The binder covered a mostly helical face of the uncharacterized 14.6 kDa protein from the mobD-ri intergenic region of Enterobacteria phage T4. This surface offered a largely nonpolar patch, a cluster of acidic side chains and an adjoining loop.

Target sequence: MKFSDFSQSGKPSKADEYLGLLMAAQAYFHSAHFETKSYARHKAYDFIFSELPDLIDKFGEQYLGYSGRKYTPSIPDASKLPTDTIKMIDRILDQSNSIYKEMPPAIQSTIDDITGMFYQSKYLLSLE

Starting minibinder, 93 residues: SRERAMALFIEGVRDSLDGYEEAIDEYRDFPGLGEAIDALRPEIAALRAFLASRRRTRRRFRRLRRAFRRAWQRFLLLLFLYQRRRAEEDDDD

In silico complex, binder last:
């Protein structure tokens, strides 16, 4: 990757968009945690939004360190996120897959941790 | 070297803070977010002061980062709720 590839274009990269989606997910699952009347879902949503901050920081710092890019904000509008929490998780998994092969192994490992947490979350959400 | 590793760490964290400030400036005109944004600025300033200080410990960094995270999470939640409420009002028209 050349230095000129790290100059700021003013547009969010796919990684900036992924970070933004994960930040939106923090609020999304935090809100779902307060809104649900299901104790099982309450605990599953708590698991998600409690695990996300460390993963977001790790990915973001690794990507910014790897790319030399400045973070360009790209937090998606909450009204355009799926209302169904499983569909929200699937959207996050799809975006994880869309950037995976472009990342070096150390960042792929962090993406694996993120996707692993969300696969575990789908299992937890399948329980009563 | 240890000195080079520390310099890269400080630069990376500083770049992250620049991004967070840019993000909150993008939403500065959103109604109801003013207090959350105002709460974030001293936390960002505290992290910048930490990065400039001569005594940087992991314990102090973790404490300052935790405080920043709480303020950031509150900002994100309020932004989320505002955006949802706006969309519902527009659909009612």
């Amino acid at each position: 990757m050349k230095f000129s590839d790290f100059s700021q274009s003013g547009k969010p990269s796919k990684a900036d968009e992924y970070l933004g989606l994960l930040m939106a997910a923090q609020a999304y699952f935090h809100s779902a945690h307060f809104e649900t009347k299901s104790y099982a879902r309450h605990k599953a949503y708590d698991f998600i939004f409690s695990e996300l901050p460390d993963l977001i920081d790790k990915f973001g710092e690794q990507y910014l360190g790897y790319s030399g890019r400045k973070y360009t904000p790209s937090i998606p509008d909450a009204s355009k996120l799926p209302t169904d929490t499983i569909k929200m998780i699937d959207r996050i998994l799809d975006q994880s897959n869309s950037i995976y092969k472009e990342m070096p192994p150390a960042i792929q490992s962090t993406i694996d941790d993120i996707t692993g947490m969300f696969y575990q979350s789908k299992y937890l959400l399948s329980l009563e | 070297s240890r000195e080079r590793a520390m310099a890269l760490f400080i630069e990376g964290v500083r770049d992250s803070l620049d991004g967070y400030e840019e993000a909150i400036d993008e939403y500065r005109d959103f109604p109801g977010l003013g207090e959350a944004i105002d709460a974030l600025r001293p936390e960002i300033a505290a992290l910048r002061a930490f990065l400039a200080s001569r005594r940087r410990t992991r314990r102090r960094f973790r404490r300052l980062r935790r405080a920043f995270r709480r303020a950031w999470q509150r900002f994100l939640l309020l932004l989320f709720l505002y955006q949802r409420r706006r969309a519902e009002e527009d659909d009612d028209d």

Binder helix 3 made most of the initial contacts. Its R65 and R69 paired with the target's acidic D54, D57 and E61, while its W72, L76, L77 and F80 lay across the patch around target M23, A27 and S31. Helix 1 rested on target M23 and P73. All complexes described here were modelled, and the outcomes drawn from them are predictions rather than measurements.

## Round 1: R69Y

The binder mutation R69Y ranked worse than the starting design. The arginine had formed salt bridges with target D54 and D57, whereas tyrosine lay against M23, P53 and I56. The binder also shifted, and its R65 lost a salt bridge to target E61. Nonpolar contact was apparently a poor trade for charge pairing here.

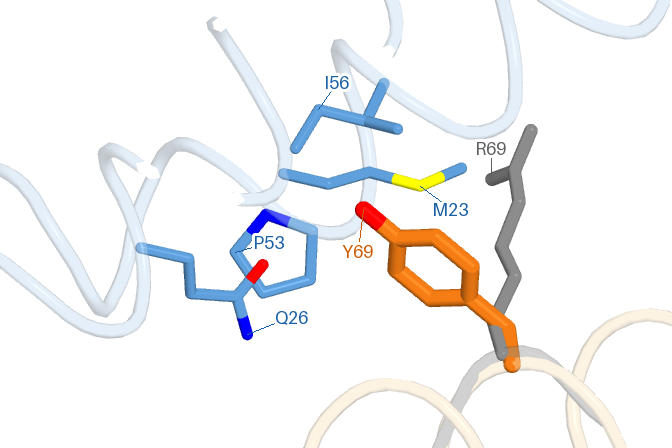
R69Y, with the old binder laid onto the new pose, showing the old side chain in gray, the new one in orange and target M23, Q26, P53 and I56 in blue. These views use one predicted model apiece and draw its polar contacts as dashes; the text follows the consensus of the predictions, so the two can differ.

## Round 2: L77M

L77M, in helix 3, was predicted to be tolerated, ranking about level with the starting design, which remained the current lead. Leucine had touched target H30 and S31, and methionine touched A27 and H30. One medium-sized hydrophobic side chain seemed to serve as well as the other.

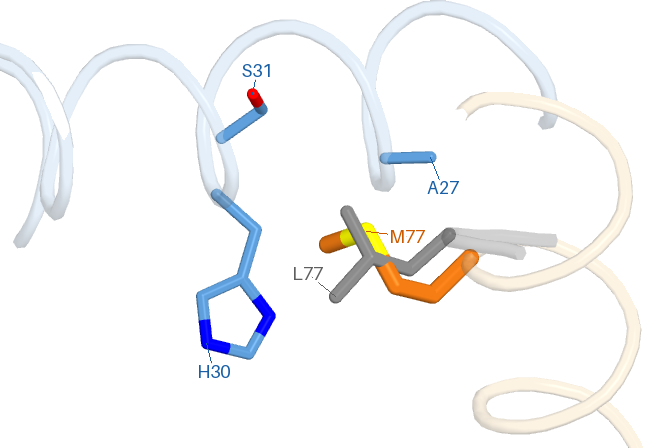
L77M beside target A27, H30 and S31.

## Round 3: Y20E and R84Y

Predicted affinity fell when Y20E in helix 1 was combined with R84Y in helix 3. Binder Y20 had rested on target M23, but glutamate only grazed M23 and Y71. Position 84 hardly reached target A78 with either side chain. Putting a charge in place of a ring beside methionine may have been the cost, though neither mutation was tested alone.

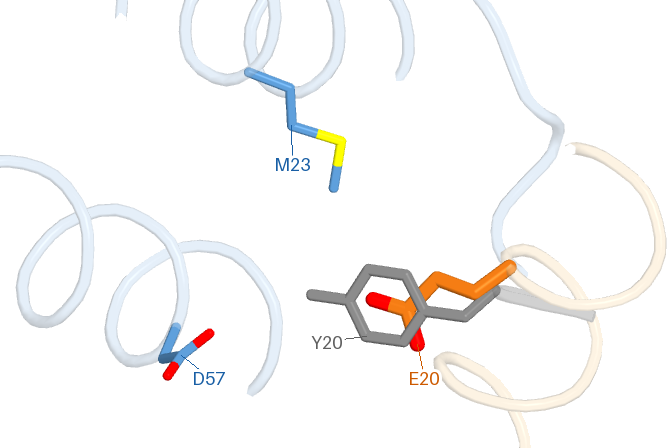
Y20E with target M23 and D57.

## Round 4: R65T and R84M

The helix 3 pair R65T and R84M ranked far worse. The binder could not be placed on the target with confidence, so the new contacts were unknown. Threonine could not have kept the salt bridges from binder R65 to target D57 and E61, a plausible cause, but a contribution from R84M could not be excluded.

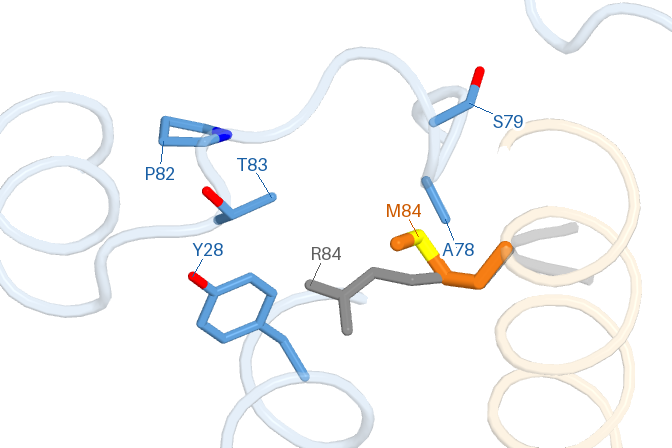
R84M with target Y28, A78, S79, P82 and T83.

## Round 5: D15N

With D15N in helix 1, predicted affinity rose sharply, and this design became the current lead. Aspartate had made no stable contact with the target. Asparagine hydrogen-bonded to the backbone of target L64 and R69 and nestled against R69 and K70, while its own backbone bonded to that of target Y71. Binder E22 also gained a salt bridge to target K70.

The two side chains are nearly the same size, but the amide of asparagine can donate hydrogen bonds to backbone carbonyls, which a carboxylate cannot. That probably let helix 1 fasten onto the loop.

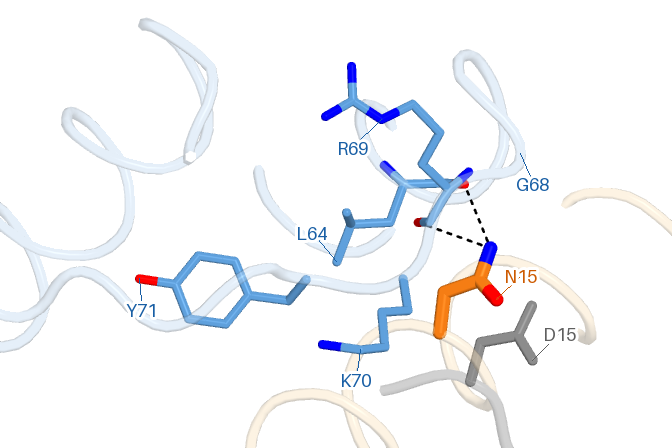
D15N among target L64, G68, R69, K70 and Y71.

## Round 6: A23I

A23I, in helix 1, left the ranking about where it was and was not kept. Alanine had touched only target P73, and isoleucine reached M23, Y71 and I75 as well. However, binder N15 lost its contacts with target R69 and K70, so the gains and losses may have cancelled.

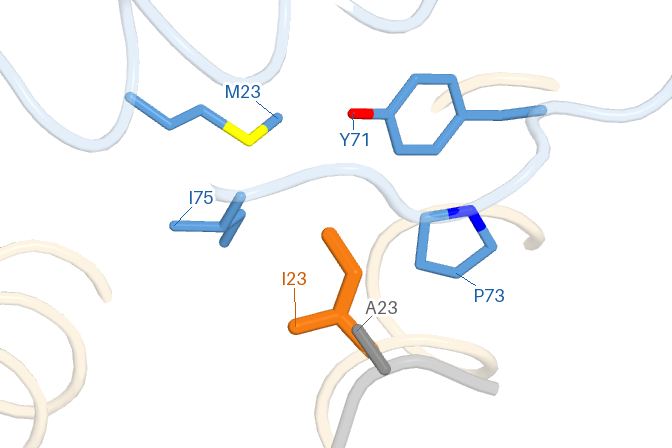
A23I with target M23, Y71, P73 and I75.

## Round 7: F80V

The helix 3 mutation F80V was predicted to be severely damaging. The phenylalanine ring had spanned target A27, Y28, S31 and A78, while valine reached only the two alanines. A short, branched side chain was probably unable to fill this site. Farther away, binder N15 also lost its backbone bond to target Y71.

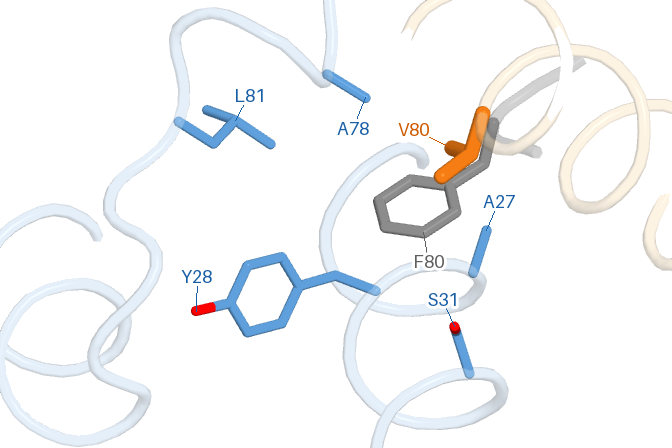
F80V among target A27, Y28, S31, A78 and L81.

## Round 8: E22G

E22G, in helix 1, ranked worse than the current lead. Glutamate had paired with target K70 and leaned on P73. Glycine lost the salt bridge and scarcely met the proline. Those losses could account for the result, and the flexibility of glycine may also have loosened the helix.

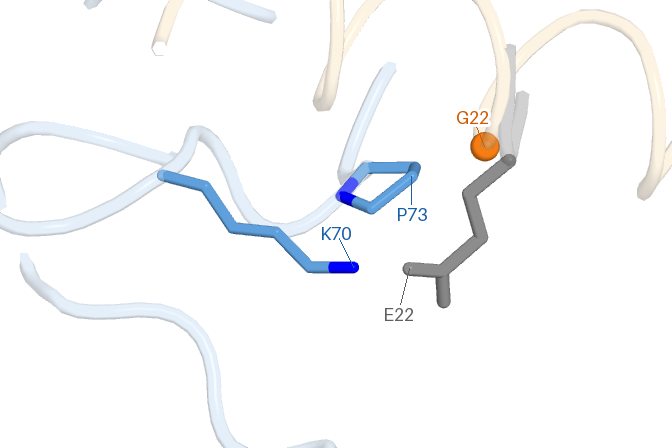
E22G near target K70 and P73.

## Round 9: N15E

Predicted affinity fell steeply with N15E. The hydrogen bonds from this binder position to target L64, R69 and Y71 disappeared, and glutamate merely brushed G68 and R69. Like the original aspartate, it offered no side-chain donor, which supported the idea that this stretch of backbone suited an amide better than an acid.

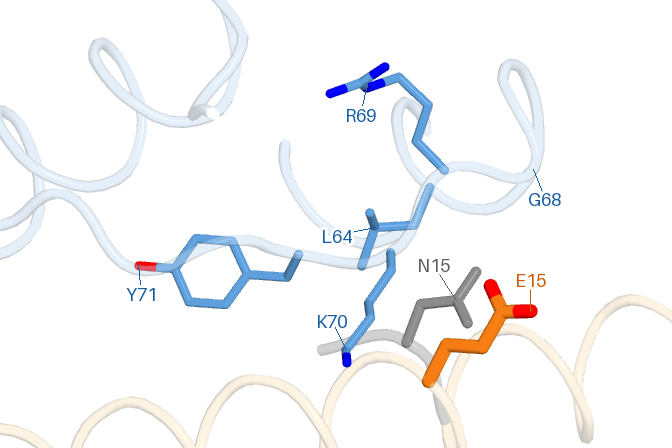
N15E with target L64, G68, R69, K70 and Y71.

## Round 10: G19N

G19N, one turn along helix 1 from N15, ranked far worse. Glycine had made only glancing contact with target Y71 and P73. The new asparagine pressed against L64 and Y71, but binder N15 lost its hydrogen bonds to target L64 and R69. The added bulk may have wedged the helix away from the loop.

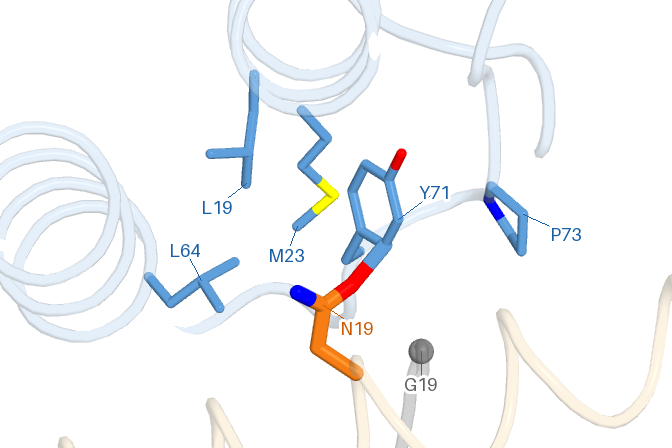
G19N with target L19, M23, L64, Y71 and P73.

## Round 11: N15Y and F80Y

Together, N15Y and F80Y were predicted to be highly damaging. Binder Y15 lay against target L64 and G68 without any of the hydrogen bonds that asparagine had made. Binder Y80 kept all the partners of phenylalanine and added target L81. The contacts pointed to position 15 as the likelier cause, although the two effects were not separated.

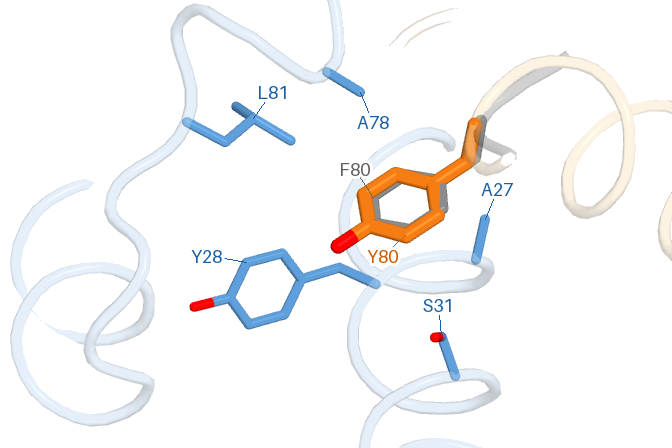
F80Y among target A27, Y28, S31, A78 and L81.

## Round 12: W72I

W72I, in helix 3, lowered predicted affinity. Tryptophan had rested on target M23, whereas isoleucine found no lasting partner. Some helix 1 contacts with the target loop were lost too. Hydrophobicity alone seemed insufficient here without the reach of the large ring.

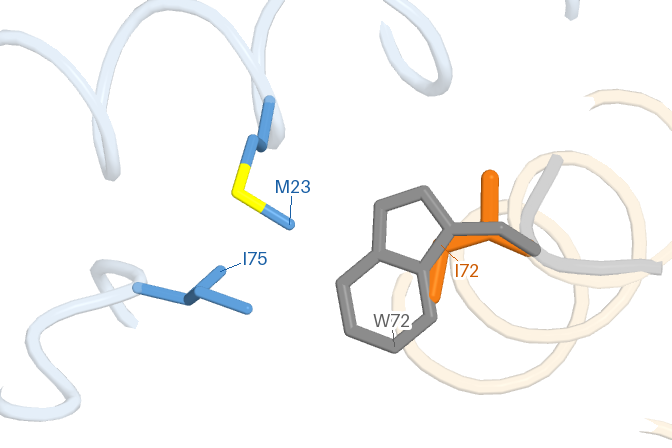
W72I near target M23 and I75.

## Round 13: S16M

S16M, in helix 1, was predicted to be advantageous and joined D15N in the current lead. Serine had only skimmed target G60, L64 and Y71. Methionine settled against L19, G60 and L64, and the neighbouring binder N15 gained packing against target L64. A glycine leaves room on a helix surface, and the long, flexible side chain probably filled the space above target G60.

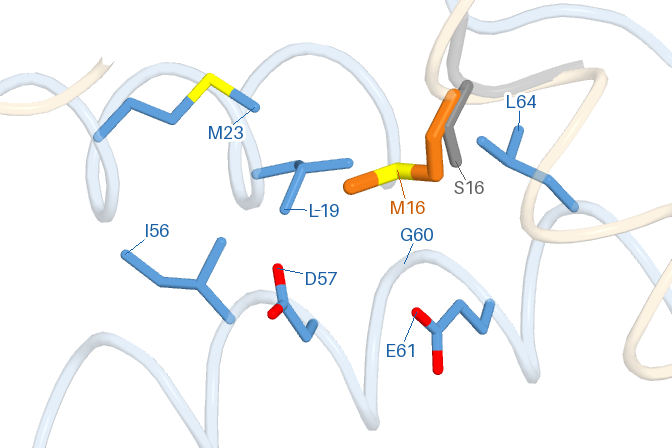
S16M with target L19, M23, I56, D57, G60, E61 and L64.

## Round 14: A23T

Predicted affinity was essentially unchanged by A23T, and the current lead kept its alanine. Threonine touched target P73 just as alanine had, with some contacts gained and others lost elsewhere. Taken with the isoleucine result, this suggested a permissive position.

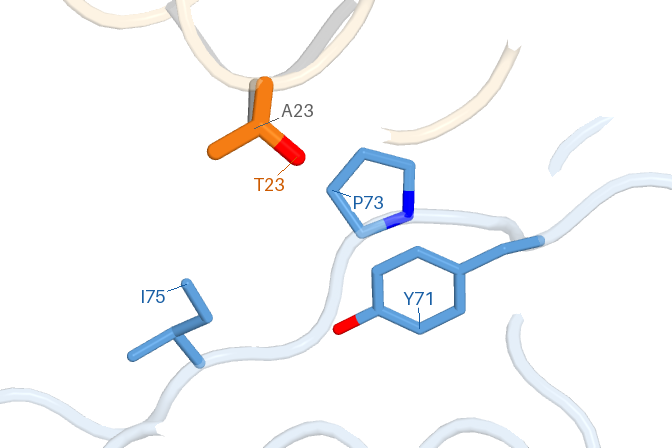
A23T beside target Y71, P73 and I75.

## Round 15: E11R and E26Q

The helix 1 mutations E11R and E26Q ranked better as a pair, and both were kept. Binder E11 had only grazed target G65 and G68, while arginine hydrogen-bonded to the G65 backbone and lay against G68. Position 26 went from no stable contact to a faint one with target P73.

The new hydrogen bond was a plausible source of the gain. Both mutations also removed negative charge, however, which may have helped near the target's acidic cluster, so neither could be credited alone.

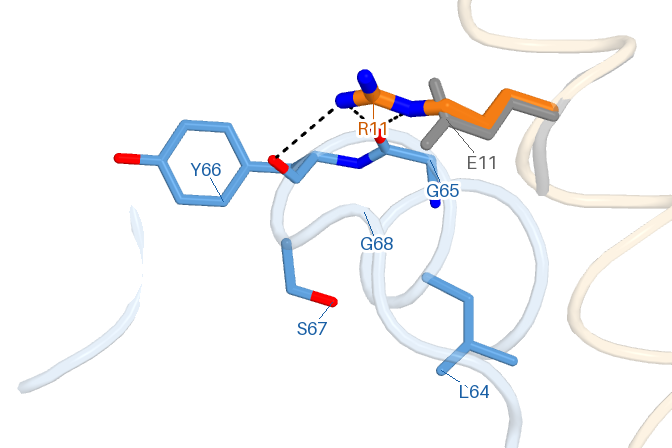
E11R with target L64, G65, Y66, S67 and G68.

## What the predictions favored

The best design overall carried E11R, D15N, S16M and E26Q. It ranked far better than the start, and its interface was modelled with confidence.

Final sequence: SRERAMALFIRGVRNMLDGYEEAIDQYRDFPGLGEAIDALRPEIAALRAFLASRRRTRRRFRRLRRAFRRAWQRFLLLLFLYQRRRAEEDDDD

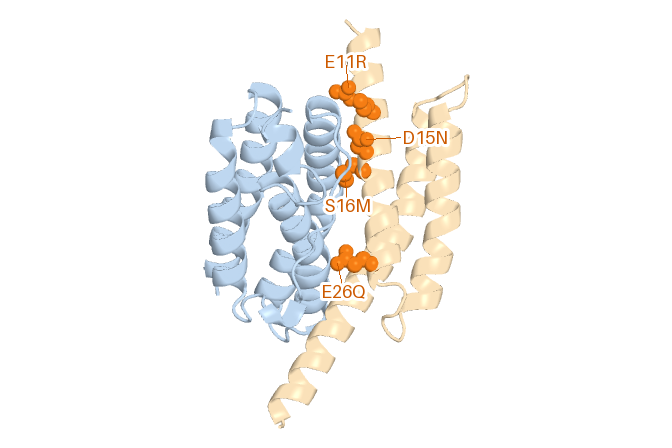
The whole final complex, with the target in pale blue, the binder in pale orange and the side chains that differ from the start as orange spheres.

On binder helix 3, the predictions favored large aromatic residues for the nonpolar patch, with F80 against target A27, Y28, S31 and A78, and W72 against M23. They also favored arginine at 69, and probably at 65, opposite target D54, D57 and E61.

On helix 1, the clearest preference was for asparagine at 15, bonding to the target backbone at L64 and R69. Around it, the predictions favored a long hydrophobic side chain at 16, glycine at 19 and glutamate at 22 to pair with target K70. Support for binder R11, Y20 and Q26 came only from paired mutations, while positions 23 and 77 tolerated the substitutions tried.

The changes to avoid were an acid at 15, added bulk at 19, smaller aliphatic residues at 72 or 80, and removal of the side chains that formed salt bridges. Extra packing brought no predicted benefit when it came at the expense of the hydrogen bonds made by binder N15.